The site on TusD, a sulfurtransferase from Colwelliaceae, poses a mixed chemical problem. A small nonpolar patch of helical leucines and alanine lies among carboxylates, histidines and amides, with the target's N-terminus nearby. A binder has to cover the nonpolar surface without leaving its polar neighbours buried and unpaired.

The target sequence: MKNIALLVTTPPNSHLTKTAYQFALDVLASEHHLIGVFFYQQGVINGGKYISFPSDEVNVQHLWQELNKDHQLSLHLCSTAAEKFGLFPAELVNPETELAEGFSLSGLGELAALINKADKLVQL

The starting antibody Fv: VH: EVQLVQSGAEVKKPGESLKISCKGSGYTSNNYFIGWVRQMPGKGLEWMGIILLDRGTIRYSPSFQGQVTISADKSITTAYLQWSSLKASDTAMYYCARRPLNRQLGLDYWGQGTLVTVSS VL: DIVMTQTPLSSPVTLGQPASISCRSSQSLEDSVGDNFVSWLQQRPGQPPRLLIYKASERSSGVPDRFSGSGAGTDFTLKISRVEAEDVGVYYCMQRMQYPYTFGGGTKVEIK

Computed backbone of the complex, before any changes:
């Protein structure tokens, strides 16, 4: 059994983000352990509270939220990137109230330390 | 409410075939495993194998490889445990249990059990 | 296969007194990030098993706080701080570090 970290740097409207979700399912179905999904750069947009999807499109955010809710998969947004891409105002006292349910903030150094403990890092 | 409901008790003779079922309800998707666990009379628990309902991926315990068949019908959220030729030593309680995709969570929901009695 | 060794085999306990159950694995159940792939199950008389503890120390939903798990690596303990009549049954540890999944032999808790 290997610990795998998945890094997502693409926004929810990217085909690569759907590929990353499918890869997360493949790891979860395997003999390996997915320690979490880590969102960086434009990937943090996946955790935005105010994103809307047309009713006829796949809602990738709901797919991530289902993994968190039903299977307790950790969904980490880089806090610096989340602020940079406008998920919440700078210096907000409780910025997690501005995230979609199931996503959490982590500092860049904290994310790097956690990812370095993984046996494999996969970026999509 | 998450539930696993198993088929009823069975009384069989050696050499007969048998297929027992485990039906899940209260789930939003087929993205989870169903495992089968044997408990012989007065004995402990033995893991027999596991199946991913969505994809049908199966892993058997080496002790049960070739002894039973695990399968699923995801359209009705049901896993199966099957013997082609029962032996008296197959007399036991058989449980199904859910394993979430996150393997850290363990076997979090259990069926009520199916008693299989194999005797001449 | 990972062998799980439970002690004691039987634990008769006076009502309201603590109980302690030990589980030892033949190899480490701790992964590279410090998580332990062991759970504790309770089987009351005539009932299916029930998940009590996962990740060595995390209580499952609805499990009273008198149940606690501890340990790491190869040595794990389940404690019941104050045994109640409803706690009578057989307790199993289980590893999920690797296939095949394996159980301890069980510990019977009973009121003396």
């Amino acid at each position: 059994m290997k610990n795998i970290a998945l890094l997502v740097t693409t926004p929810p409207n990217s085909h690569l983000t759907k590929t990353a979700y499918q890869f997360a399912l493949d790891v979860l179905a395997s003999e390996h352990h997915l320690i979490g999904v880590f969102f960086y750069q434009q990937g943090v947009i996946n955790g935005g509270k105010y994103i809307s999807f047309p009713s006829d499109e796949v809602n990738v955010q709901h797919l991530w939220q289902e993994l968190n809710k039903d299977h307790q998969l950790s969904l980490h947004l880089c806090s610096t990137a989340a602020e940079k891409f406008g998920l919440f105002p700078a210096e907000l006292v409780n910025p997690e109230t501005e995230l979609a349910e199931g996503f959490s903030l982590s500092g860049l150094g904290e994310l790097a330390a956690l990812i370095n403990k993984a046996d494999k890092l996969v970026q999509l | 409410e998450v539930q696993l409901v198993q088929s009823g008790a069975e009384v069989k003779k050696p050499g007969e075939s048998l297929k027992i079922s485990c039906k899940g309800s209260g789930y939003t998707s087929n993205n989870y495993f169903i495992g089968w666990v044997r408990q012989m009379p007065g004995k402990g628990l033995e893991w027999m194998g596991i199946i991913l309902l969505d994809r049908g991926t199966i892993r058997y315990s080496p002790s049960f490889q070739g002894q039973v068949t695990i399968s699923a019908d995801k359209s009705i959220t049901t896993a199966y445990l099957q013997w082609s030729s029962l032996k008296a030593s197959d007399t036991a309680m058989y449980y199904c249990a859910r394993r979430p995709l996150n393997r850290q969570l363990g076997l979090d929901y259990w069926g009520q059990g199916t008693l299989v009695t194999v005797s001449s | 296969d990972i062998v799980m060794t439970q002690t004691p085999l039987s634990s008769p306990v006076t009502l309201g007194q603590p109980a302690s159950i030990s589980c030892r694995s033949s190899q480490s159940l701790e992964d590279s990030v410090g998580d332990n792939f062991v759970s504790w199950l309770q089987q009351r008389p005539g009932q299916p098993p029930r998940l009590l503890i996962y990740k060595a120390s995390e209580r499952s939903s609805g499990v009273p706080d008198r149940f606690s798990g501890s340990g790491a690596g190869t040595d794990f303990t389940l404690k019941i701080s104050r045994v109640e009549a409803e706690d009578v049954g057989v307790y199993y540890c289980m590893q999920r570090m690797q296939y095949p999944y394996t159980f301890g032999g069980g510990t019977k808790v009973e009121i003396k």

Residues are numbered sequentially along each chain, not by an antibody scheme. The structures, and every verdict on whether a mutation helps or hurts, are computed rather than measured. Each step mutates the reference, meaning the best design so far.

## Step 1: Heavy-chain 104

The first mutation is Q to M at heavy-chain position 104, in CDR-H3, where the glutamine lies against target H33 and hydrogen-bonds to it. Predicted binding is essentially unchanged, and the starting design remains the reference. The variant cannot be placed reliably, so how methionine makes up for the amide is unclear.

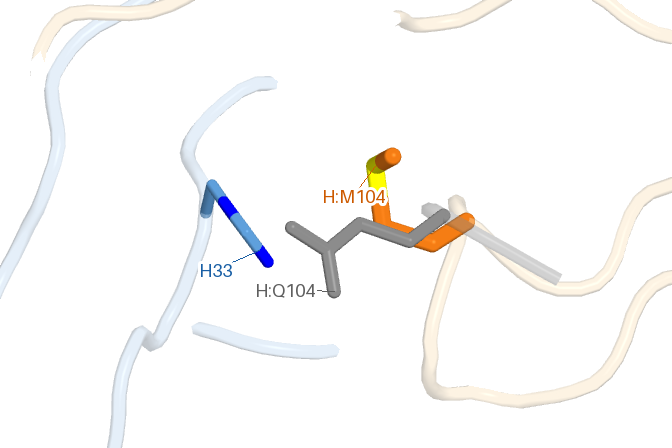
Heavy-chain Q to M at position 104 beside target H33, with the old side chain gray, the new one orange and target residues blue. In every panel, a dashed line is a polar contact in that particular model; some don't hold up in repeat predictions, and the text doesn't count them.

## Step 2: Heavy-chain 100, light-chain 37

This step pairs P to T at heavy-chain position 100 with F to M at light-chain position 37. The proline grazes target H71, while the phenylalanine rests on target M1 and H33. Predicted binding is weaker, with no dependable pose. Either a looser CDR-H3 or the missing ring could be responsible.

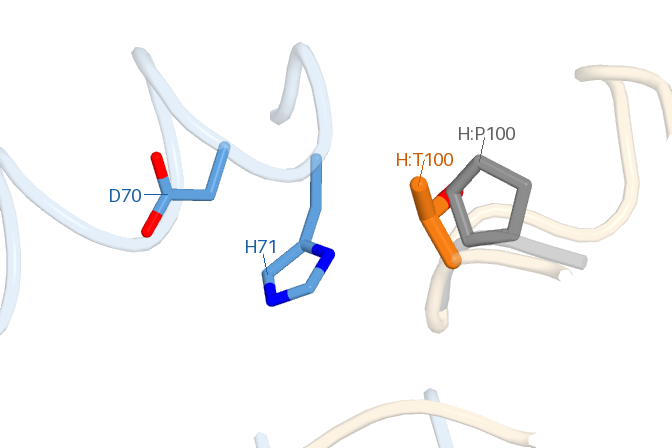
Heavy-chain P to T at position 100, near target D70 and H71.

## Step 3: Heavy-chain 55, light-chain 99

Here R to Y at heavy-chain position 55, in CDR-H2, accompanies Y to W at light-chain position 99, in CDR-L3. The arginine forms a salt bridge with target D26; the light-chain tyrosine has no persistent target contact. Predicted binding is much stronger, and both mutations enter the reference.

The new tyrosine hydrogen-bonds to target Q22 and covers L25, while the tryptophan just brushes target E31. Elsewhere, heavy-chain Y32 and R103 settle against target H71 and H33 respectively, and heavy-chain T28 loses its bond to target D70. A ring with a polar tip plausibly suits this mixed helical surface, though neither mutation can take the credit alone.

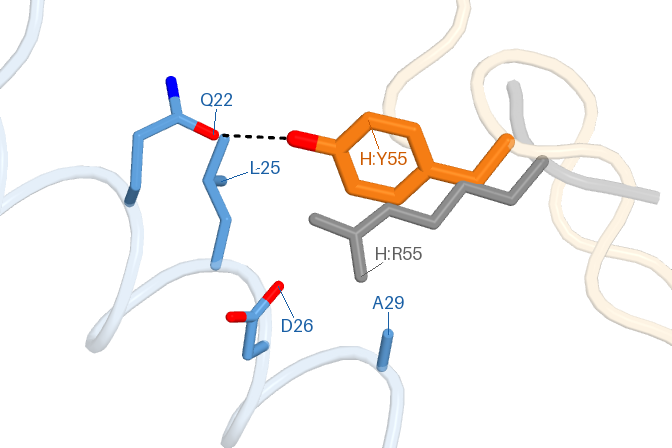
Heavy-chain R to Y at position 55, with target Q22, L25, D26 and A29.

## Step 4: Heavy-chain 32

Y to F at heavy-chain position 32 removes the hydroxyl from the CDR-H1 ring that lies on target H71. Predicted binding becomes much weaker, and no trustworthy pose emerges. The hydroxyl may support the loop's shape, but the ring contact alone does not explain the loss.

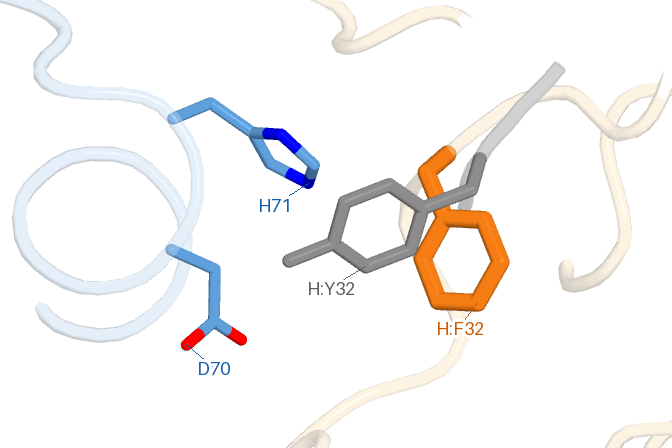
Heavy-chain Y to F at position 32, beside target D70 and H71.

## Step 5: Heavy-chain 102

N to Q at heavy-chain position 102 lengthens a CDR-H3 side chain that touches target H71 and hydrogen-bonds to its backbone. The result is weaker predicted binding. Glutamine contacts target L28 and H71 but bonds to the backbone of L34 instead. Among other shifts, light-chain D31 switches its hydrogen bond from target N3 to H33. The extra methylene probably carries the amide past its better partner.

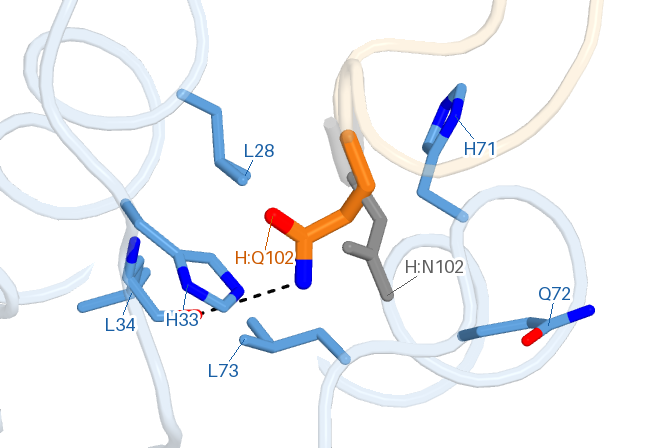
Heavy-chain N to Q at position 102, among target L28, L34 and H71.

## Step 6: Heavy-chain 32 and 102

Two heavy-chain mutations now come together, Y to F at position 32 and N to Q at position 102. Both original residues contact target H71. Predicted binding is much weaker, without a reliable pose, so neither appears to rescue the other.

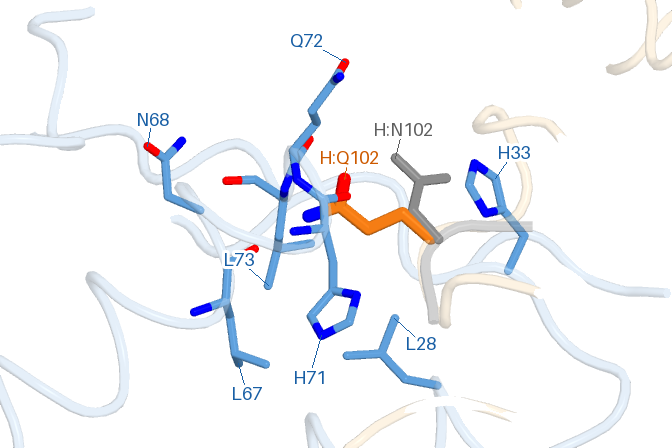
Heavy-chain N to Q at position 102, overlaid on the reference pose near target L28, H71 and Q72.

## Step 7: Heavy-chain 31

N to L at heavy-chain position 31 replaces a CDR-H1 residue whose backbone hydrogen-bonds to target H71. This gives much weaker predicted binding and an uncertain placement. Leucine retains the backbone groups, so the cost may lie in putting a bulkier, nonpolar side chain in a partly polar setting.

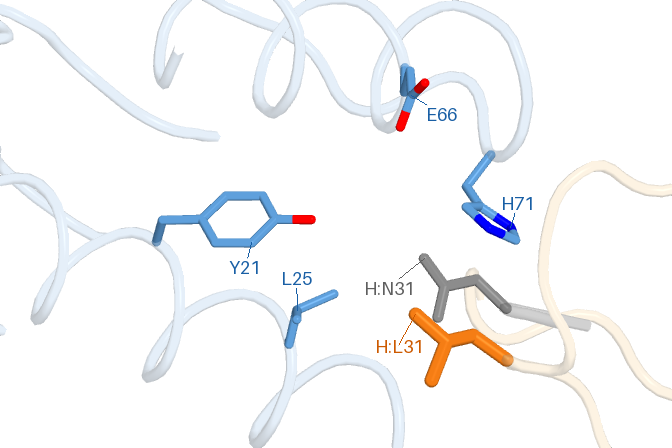
Heavy-chain N to L at position 31, with target Y21, L25, E66 and H71.

## Step 8: Light-chain 37

The mutation is F to P at light-chain position 37, the CDR-L1 ring against target M1 and H33. Predicted binding is much weaker. Proline makes no lasting target contact, and two hydrogen bonds disappear: heavy-chain Q104 to target H33, and light-chain D31 to target N3. The ring probably braces this corner, and proline may also distort the loop.

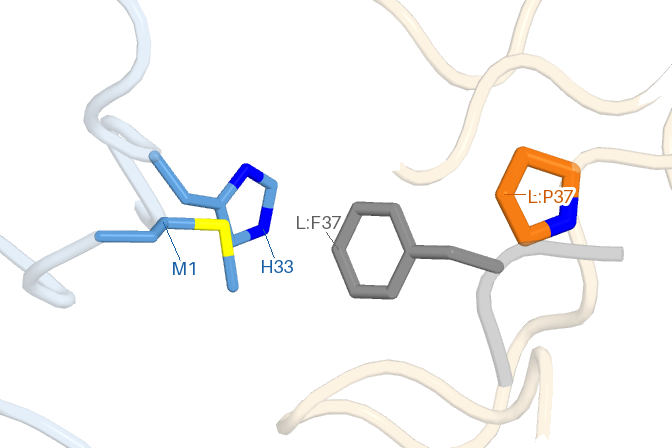
Light-chain F to P at position 37, beside target M1 and H33.

## Step 9: Heavy-chain 103

Next comes R to H at heavy-chain position 103. The arginine lies along target M1 and H33 and holds E31 through a salt bridge and a hydrogen bond to its backbone. Predicted binding weakens. Histidine keeps only the H33 contact; heavy-chain Y55 also leaves target L25, and heavy-chain Q104 loses its bond to target H33. Histidine, shorter and mostly neutral, probably cannot span the same partners.

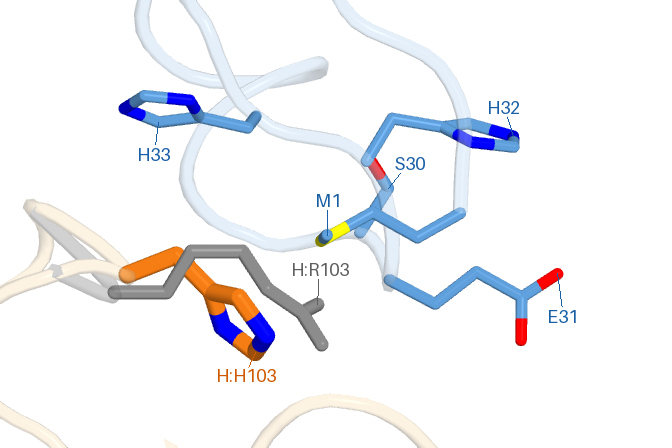
Heavy-chain R to H at position 103, with target M1, E31 and H33.

## Step 10: Heavy-chain 31 and 102

This step combines heavy-chain N to L at position 31 and N to Q at position 102, both hydrogen-bond partners of target H71. Predicted binding comes out much weaker. Leucine keeps the backbone bond and reaches target L25, while glutamine trades H71 for contact with target L28. The added nonpolar contact apparently does not compensate, consistent with each mutation's result alone.

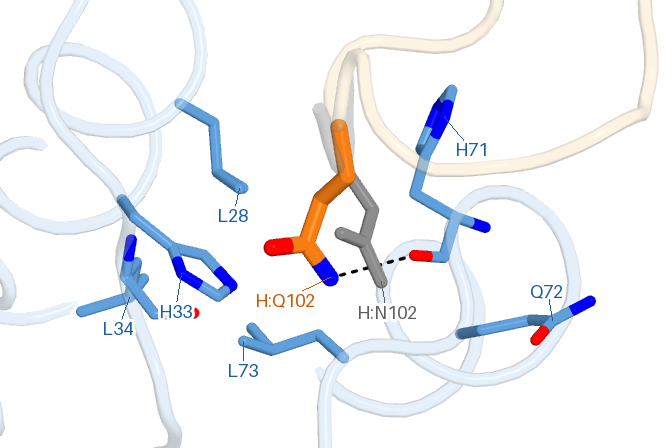
Heavy-chain N to Q at position 102, near target L28, H33 and H71.

## Step 11: Heavy-chain 105, light-chain 54

L to F at heavy-chain position 105 comes with Y to H at light-chain position 54, in the framework. The leucine sits against target H71 and Q72, and the tyrosine skims Q72. The pair has weaker predicted binding. Phenylalanine retains only Q72, histidine makes no sustained contact, and heavy-chain N102 no longer packs against target H71. A looser fit around H71 may be the cause, but the two mutations are not separated.

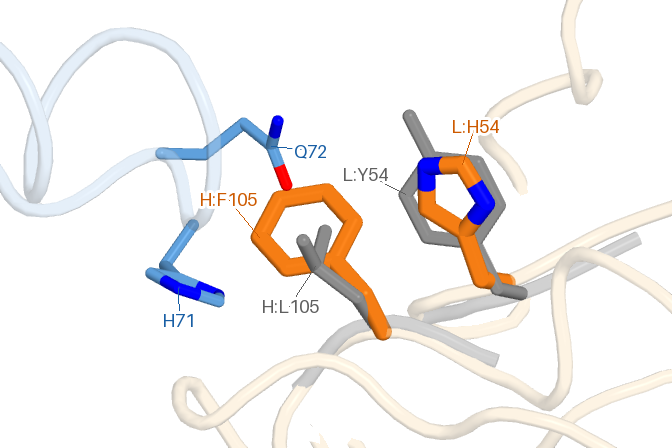
Heavy-chain L to F at position 105 and light-chain Y to H at position 54, with target H71 and Q72.

## Step 12: Heavy-chain 103

R to Y at heavy-chain position 103 replaces the arginine spanning target M1, E31 and H33. Predicted binding is much weaker, and the pose is unresolved. Taken with histidine, this suggests that a rigid ring substitutes poorly for a flexible cation here.

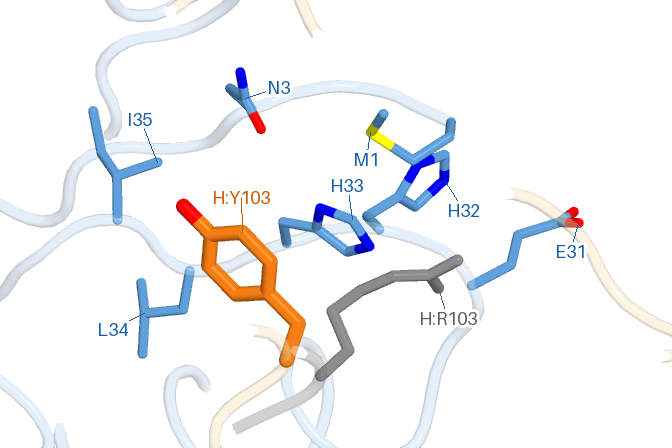
Heavy-chain R to Y at position 103, among target M1, E31 and H33.

## Step 13: Heavy-chain 32 and 55

Heavy-chain Y to F at position 32 joins Y to R at position 55. The first tyrosine contacts target H71, the second Q22 and L25. Much weaker predicted binding follows, with no convincing pose. Since the position 32 mutation is very costly alone, the effect of restoring arginine cannot be read off.

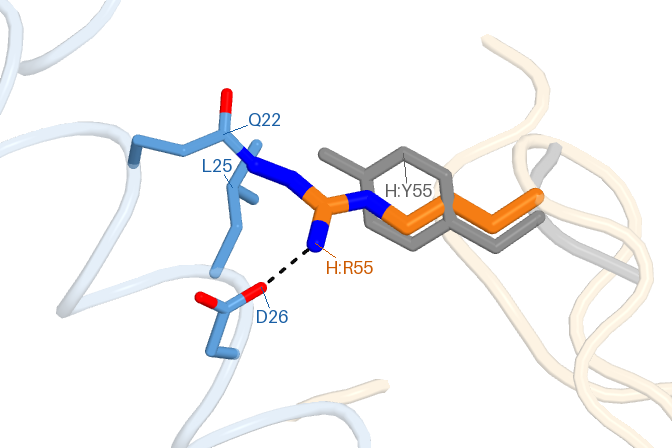
Heavy-chain Y to R at position 55, with target Q22, L25 and D26.

## Step 14: Light-chain 37

F to Y at light-chain position 37 adds a hydroxyl to the ring resting on target M1 and H33. Predicted binding is stronger, and this variant becomes the reference. Tyrosine keeps M1 but not H33, while light-chain S32 exchanges its bond to the backbone of target K117 for one to D119. The tyrosine shows no hydrogen bond of its own to the target, so the gain may come from reseating CDR-L1 while keeping an aromatic brace.

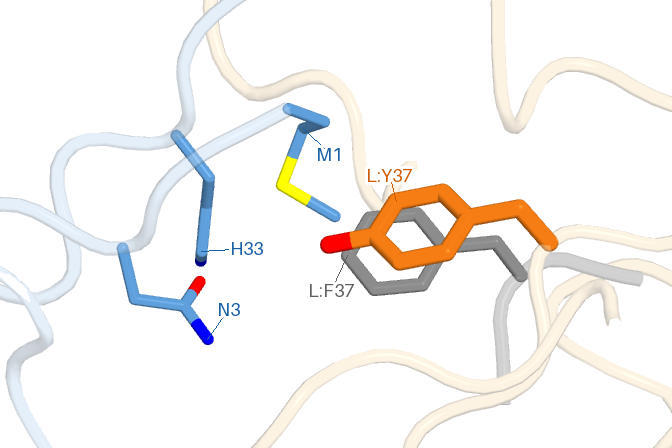
Light-chain F to Y at position 37, beside target M1, N3 and H33.

## Step 15: Heavy-chain 33 and 55

The heavy-chain mutations are F to W at position 33 and Y to L at position 55. The phenylalanine touches target A29. In the current reference, the tyrosine covers target L25, D26 and A29 and hydrogen-bonds to Q22 and D26. Predicted binding is much weaker. The antibody docks differently, with tryptophan bonding to target E66 and leucine meeting target V58. Added bulk, lost hydrogen bonds or both may disfavor the earlier arrangement.

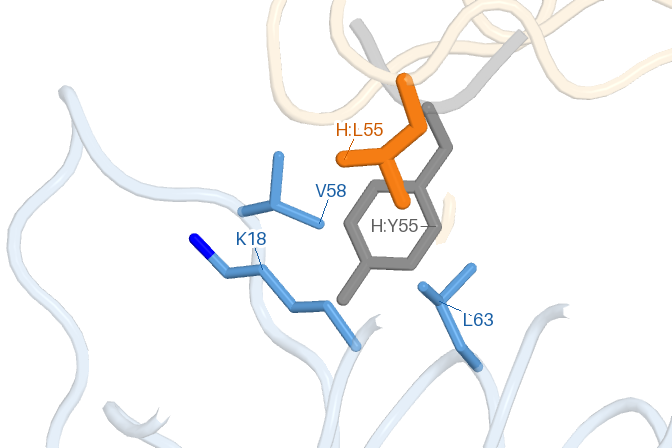
Heavy-chain Y to L at position 55, with the reference binder overlaid on the new pose near target K18, V58 and L63.

## Step 16: Heavy-chain 52, light-chain 33

L to H at heavy-chain position 52 is paired with V to E at light-chain position 33. The leucine contacts target A29, and the valine leans on target K117. Predicted binding is again much weaker, and no pose is well supported. Both mutations put polar groups into packing roles, which may cost more in desolvation than any glutamate–lysine attraction returns.

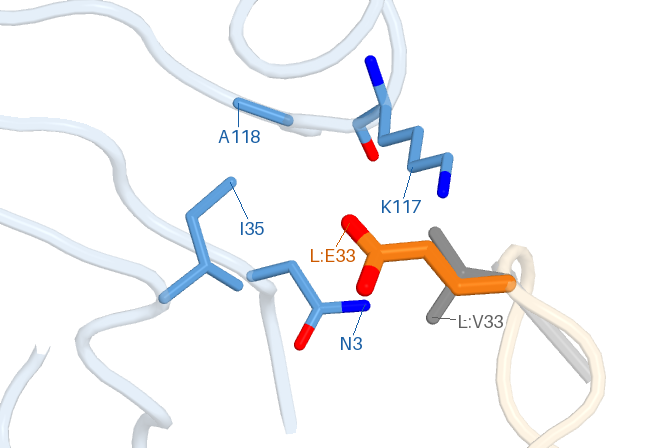
Light-chain V to E at position 33, overlaid on the reference pose near target N3 and K117.

## What the predictions favor

The best design is the reference from step 14, carrying heavy-chain Y55 and light-chain Y37 and W99. Its predicted binding is much stronger than that of the start, and its modelled interface is moderately confident.

Its sequence: VH: EVQLVQSGAEVKKPGESLKISCKGSGYTSNNYFIGWVRQMPGKGLEWMGIILLDYGTIRYSPSFQGQVTISADKSITTAYLQWSSLKASDTAMYYCARRPLNRQLGLDYWGQGTLVTVSS VL: DIVMTQTPLSSPVTLGQPASISCRSSQSLEDSVGDNYVSWLQQRPGQPPRLLIYKASERSSGVPDRFSGSGAGTDFTLKISRVEAEDVGVYYCMQRMQWPYTFGGGTKVEIK

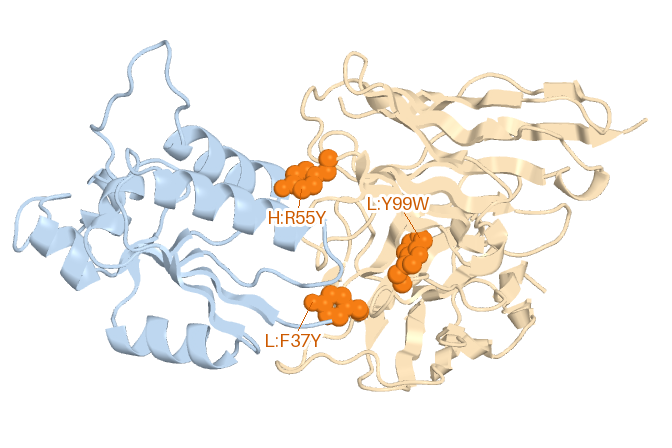
The final complex, with the target pale blue, the binder pale orange and side chains that differ from the start as orange spheres.

The predictions favor a close fit around target H71, supplied by heavy-chain N31, Y32, L101, N102 and L105. Short amides suit positions 31 and 102, and position 32 needs its tyrosine hydroxyl. Along the target helix from Q22 to A29, the favored design uses heavy-chain Y55 for both packing and hydrogen bonding, with nonpolar F33 and L52 beside it.

Around target M1, E31 and H33, the preference is for a long, flexible arginine at heavy-chain 103 and an aromatic ring at light-chain 37, tyrosine being the best tried. Light-chain D31 and S32 supply polar partners for target N3, and heavy-chain 104 tolerates methionine.

The predictions argue against lengthening heavy-chain N102, replacing heavy-chain N31 with leucine, putting rings at heavy-chain 103 or placing proline at light-chain 37. Polar residues at the packing contacts with target A29 and K117, and larger rings at heavy-chain 33 and 105, also look unfavorable, though that evidence comes only from paired mutations.